Engineer: What is the starting design, and how does it sit on its target?

Analyst: It is an 84-residue minibinder against an ImmA/IrrE family metallo-endopeptidase from Apilactobacillus. Every structure and binding effect here is computed rather than measured.

Engineer: Here is the target sequence: MGIDFKISIVKNLFEGTNKVLGFSDYANSVIKLESNQDKQNKLQTLVHEITHIILWNTGYDDLNANEQLIVAFGNVLYQVLKDNNLSEIVESK

And the starting binder: MSRREALEELMRRLLAGIEDERLRERVRRAMEEGLRRMESYPDDATIRIPEPEKPITSPDDYLVFFMGVLMLNVRNIIAVVFNN

Analyst: The binder's third helix lays hydrophobic side chains along target I50, I54, L69 and F73, with its first helix alongside. Binder A45, I47 and I49 make backbone hydrogen bonds with a target strand.

Engineer: The first step swaps E to P at position 51, in a binder loop. What happens?

Analyst: Predicted binding is essentially unchanged. Glutamate grazes target M1 and G2, and proline rests more fully against them, but the starting design remains the incumbent.

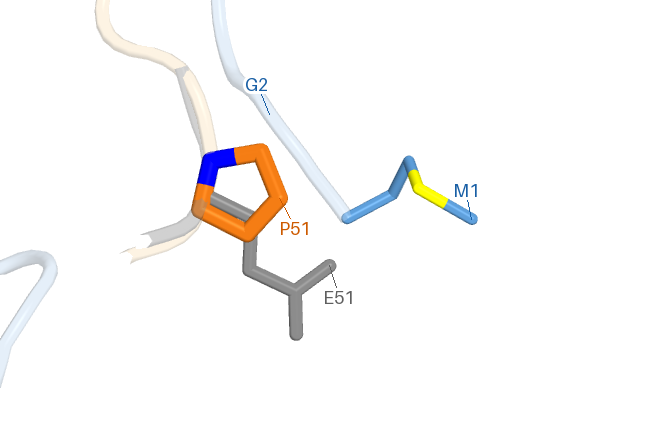
E to P at position 51 beside target M1 and G2, with the old side chain gray, the new orange and target residues blue. Each close-up shows one of several predicted models, with close polar atoms joined by dashes; the text goes by what most predictions agree on, which may be fewer bonds.

Engineer: And R to L at position 3, in the first helix?

Analyst: The predicted effect is neutral, so the swap is dropped. Arginine lies against target I89, while the shorter leucine only brushes L86 and I89.

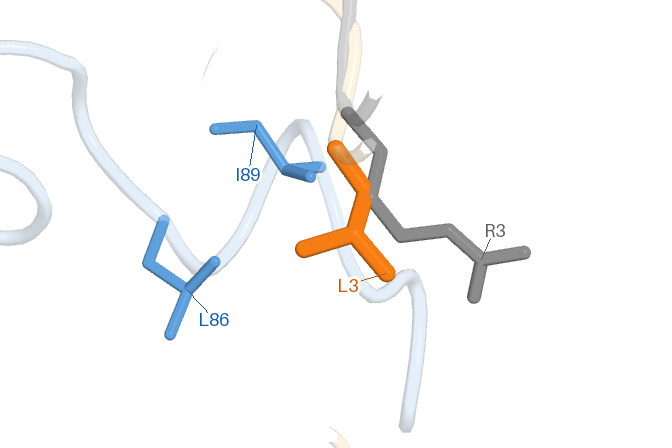
R to L at position 3, with target L86 and I89.

Engineer: What about E to D at position 51 with I to E at position 78, in the third helix?

Analyst: A large predicted loss. The variant has no reliable modelled placement. Binder I78 had nestled against target L81 and V90, so a charge in that greasy patch is the likely problem, though the swaps aren't separated.

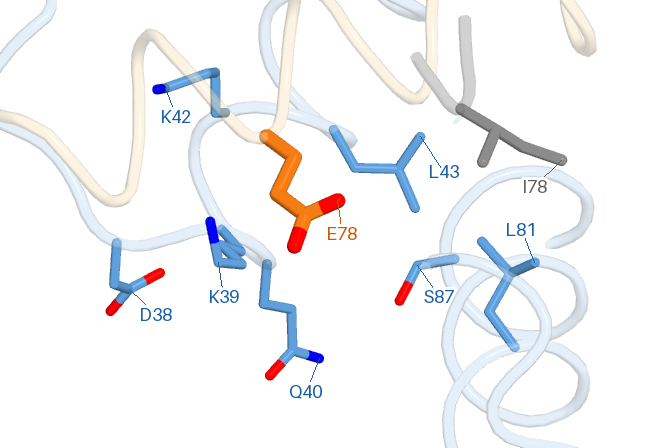
I to E at position 78, laid onto the earlier design's pose, near target K39, K42, L43 and L81.

Engineer: L to I at position 63 and N to E at position 83, both in that helix?

Analyst: Predicted binding holds level, and neither is kept. Isoleucine meets target L69 as leucine did. Glutamate reaches target V90, where asparagine had no consistent partner.

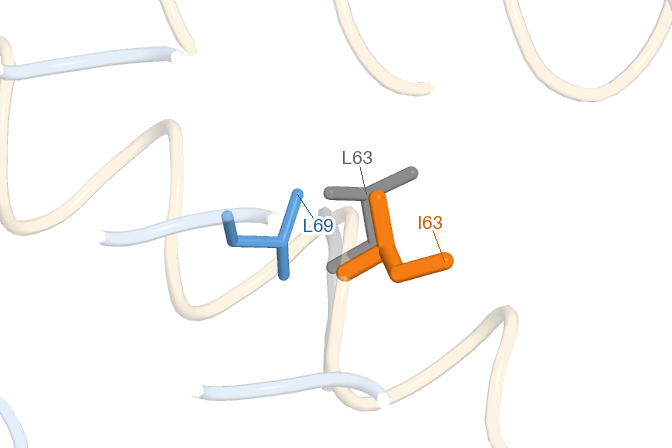
L to I at position 63, with target L69.

Engineer: Near the helix's end, V to W at position 81 with F to T at position 82?

Analyst: That is expected to be a weaker binder. Tryptophan gives up valine's contact with target K42 and takes over Y78 and L81 from the phenylalanine, while threonine touches only target V90. The relocated ring may be a poor substitute, but either swap could be responsible.

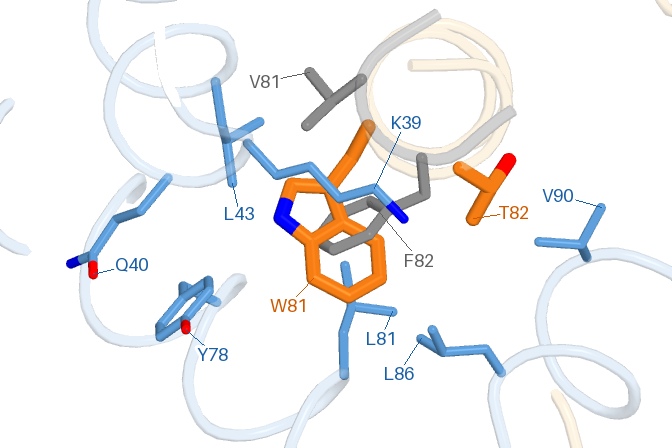
V to W at position 81 and F to T at position 82, with target K39, L43, Y78, L81 and V90.

Engineer: In the binder's strand, I to W at position 47?

Analyst: The predicted effect is negative. Isoleucine fits among target I7, I31 and I50. Tryptophan keeps the backbone bond but trades target I31 for F5 and L46, and the first helix loses contacts with target V76 and N84. The bulky ring probably shifts how the binder sits.

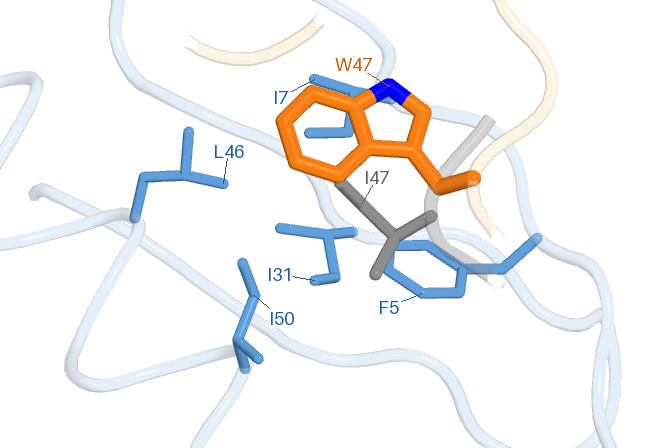
I to W at position 47, with target F5, I7, I31, L46 and I50.

Engineer: N to D at position 84, the binder's tail?

Analyst: No real change is predicted. A backbone hydrogen bond to target K42 gives way to a glancing contact with K39, suggesting that bond matters little. The incumbent stays.

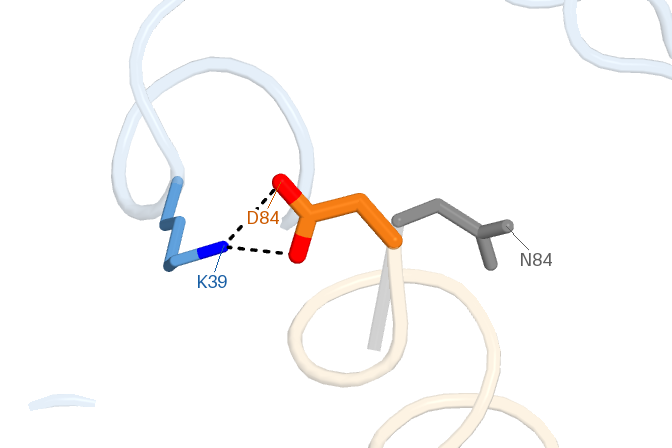
N to D at position 84, with target K39.

Engineer: S to Y at position 58, in the loop before the third helix?

Analyst: Predicted binding is about the same, so serine stays. Both residues merely skim target Y60, and the added ring finds no close partner.

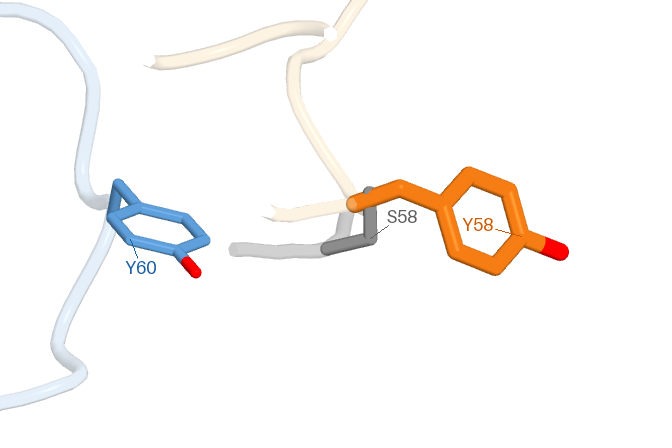
S to Y at position 58, with target Y60.

Engineer: How about R to E at position 3 with F to M at position 65?

Analyst: The pair is predicted to be neutral and is set aside. Glutamate loses arginine's contact with target I89. In the third helix, flexible methionine covers target I54 and T58 as phenylalanine did.

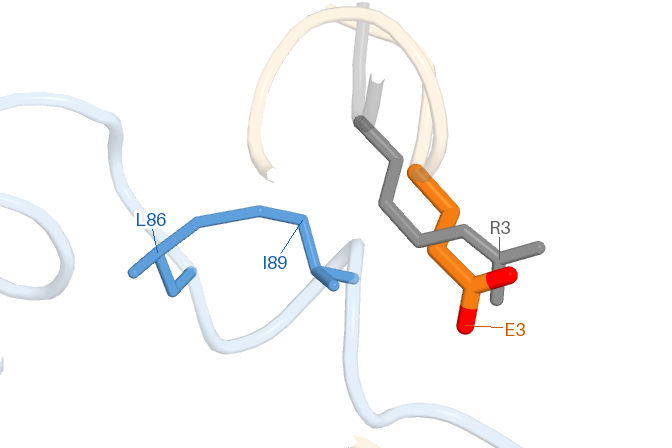
R to E at position 3, with target L86 and I89.

Engineer: Back in the strand, I to V at position 47 and I to L at position 49?

Analyst: Neither a predicted gain nor a loss, so the isoleucines remain. The backbone bonds to target F5 and I3 survive, as do the hydrophobic contacts, and leucine adds target N57. Similar aliphatic side chains seem tolerated.

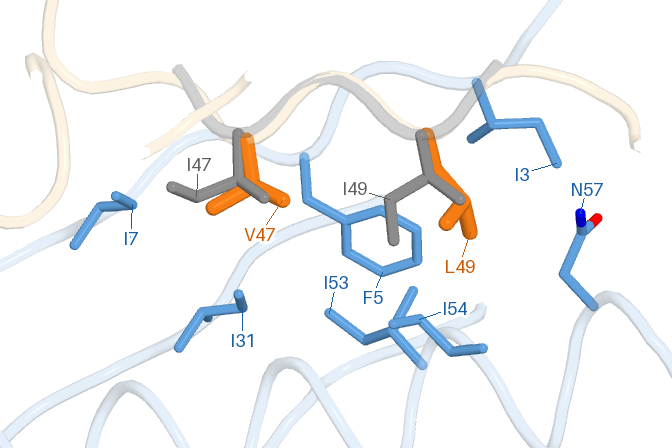
I to V at position 47 and I to L at position 49, with target I3, F5, I7, I31, I53 and I54.

Engineer: D to L at position 43, in a loop, with F to L at position 66, in the third helix?

Analyst: Predicted binding is stronger, and this becomes the incumbent. Aspartate sat near the like charge of target E91, whereas leucine is uncharged and leans on V90. Binder L66 keeps target T51 and exchanges I54 and L69 for I70. Relieved repulsion or an easier helix fit could each explain it.

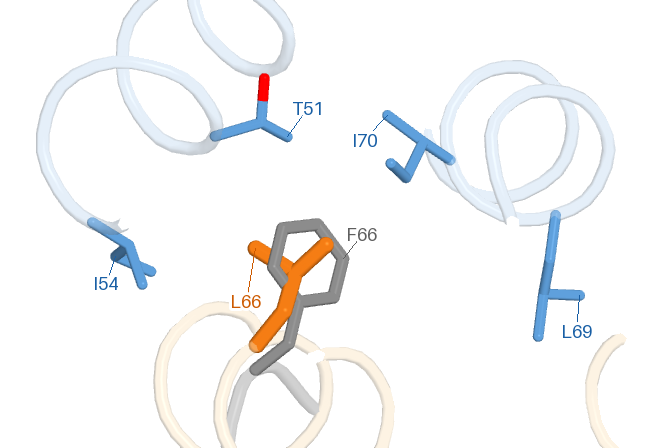
F to L at position 66, with target T51, I54, L69 and I70.

Engineer: On that design, R to L at position 3 with N to L at position 83?

Analyst: A predicted gain, and both swaps carry forward. Binder L3 keeps target I89 but gives up arginine's contacts with S92 and K93. Binder L83 settles against target S87 and V90, where asparagine only grazed V90. Leucine at position 3 was neutral earlier, which hints at position 83, but the background differs and nothing isolates it.

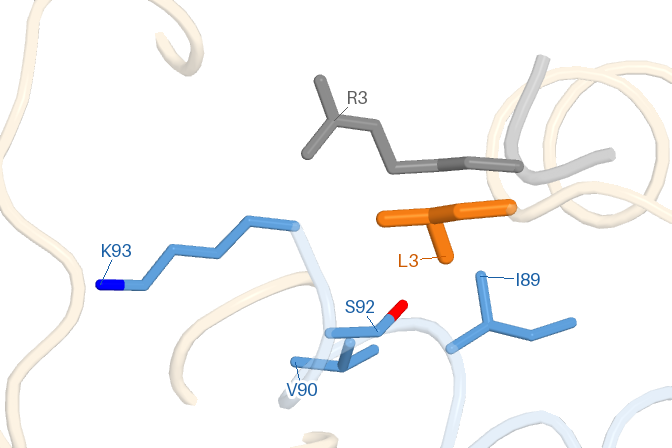
R to L at position 3, with target I89, V90, S92 and K93.

Engineer: I to Y at position 47 with V to L at position 80?

Analyst: Predicted binding is weaker than the incumbent's. Tyrosine gains side-chain contact with target F5 but leaves I31 and I50, and binder A45 loses its backbone bond to target I7. Leucine touches target I7 and I9 as valine did. As with tryptophan, a ring at position 47 may fit poorly, though leucine could contribute.

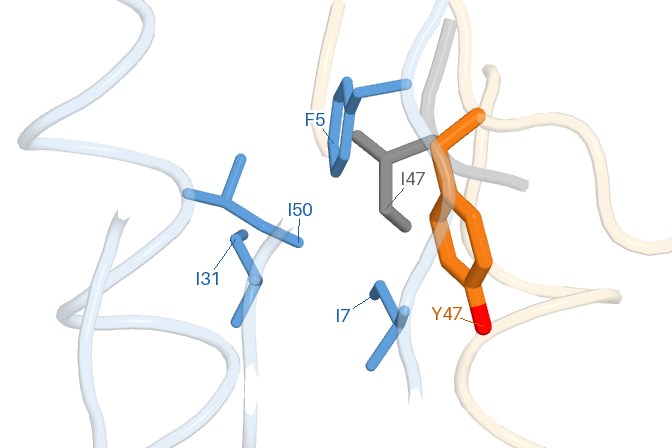
I to Y at position 47, with target F5, I7, I31 and I50.

Engineer: M to F at position 67, in the third helix?

Analyst: The predicted effect is negligible, and methionine stays. Phenylalanine keeps target L69 and adds F73. The contacts don't explain why that brings nothing.

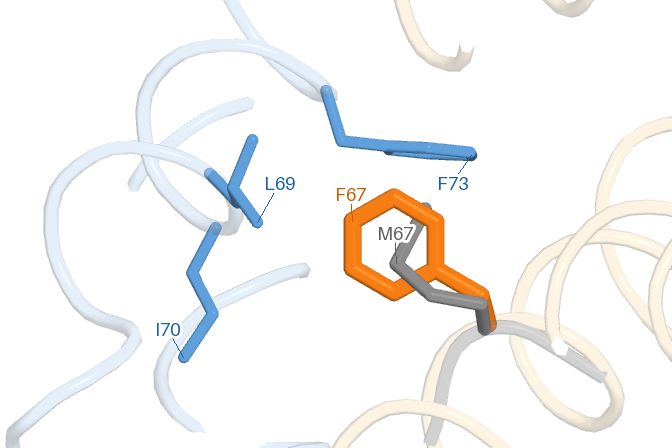
M to F at position 67, with target L69, I70 and F73.

Engineer: Y to Q at position 62, near that helix's start?

Analyst: The predicted effect is positive, giving a new incumbent. Tyrosine lay against target T51, I54, L55 and A65, hydrogen bonding to T51's backbone. Glutamine instead bonds to the backbone of target Y60 and D62, and to N66, while binder P59 also engages that loop. An amide both donates and accepts hydrogen bonds, which plausibly suits the loop's exposed polar groups.

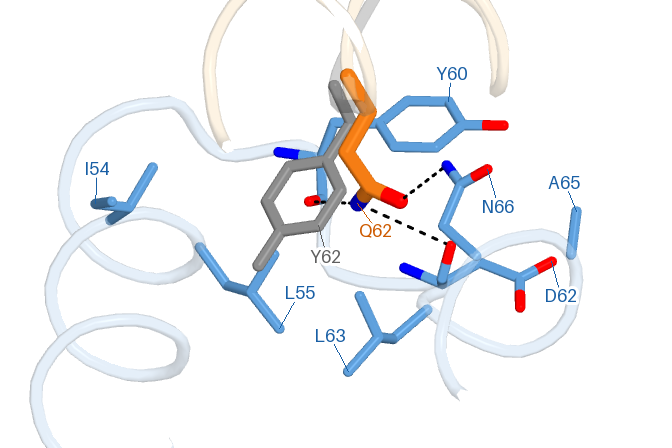
Y to Q at position 62, with target L55, Y60, D62, L63 and N66.

Engineer: Next door, L to N at position 63?

Analyst: A predicted loss, so leucine stays. Asparagine still meets target N66 and L69, but binder P59 loses its hold on target Y60, A65 and N66. Since isoleucine was tolerated in an earlier pair, a hydrophobic side chain here probably steadies this end of the helix.

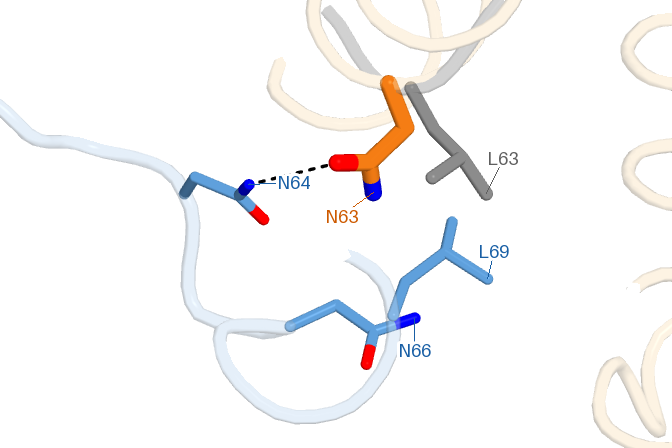
L to N at position 63, with target N64, N66 and L69.

Engineer: Which design comes out best overall?

Analyst: The one with leucines at positions 3, 43, 66 and 83 and glutamine at 62. It is expected to be a much stronger binder than the start.

Its sequence is: MSLREALEELMRRLLAGIEDERLRERVRRAMEEGLRRMESYPLDATIRIPEPEKPITSPDDQLVFLMGVLMLNVRNIIAVVFLN

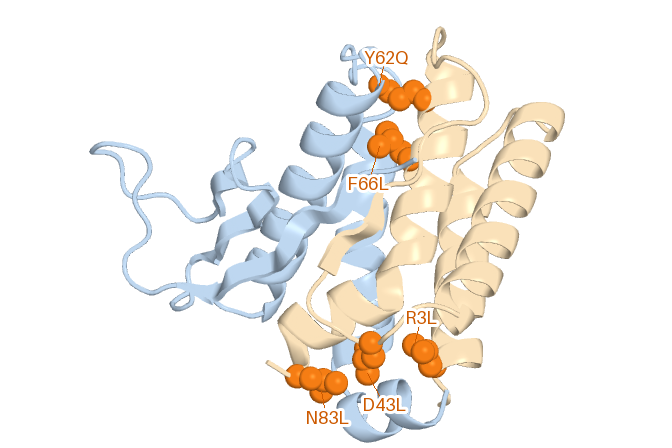
The whole final complex, target pale blue and binder pale orange, with side chains that differ from the start as orange spheres.

Engineer: So what does this target want from a binder?

Analyst: The predictions favor a hydrophobic helix face, with binder L66, L70, V74, I77, I78 and F82 along the target's helices, and a paired strand with aliphatic side chains at positions 47 and 49. They favor glutamine at binder position 62 to hydrogen bond with the target loop, beside a hydrophobic residue at 63. Binder leucines at 43 and 83 suit the patch around target V90, though each arrives with another swap.

They disfavor large rings at binder position 47 and asparagine at 63. Less certainly, because the swaps are paired, they argue against charge at 78, an acid near target E91, and tryptophan at 81 with threonine at 82.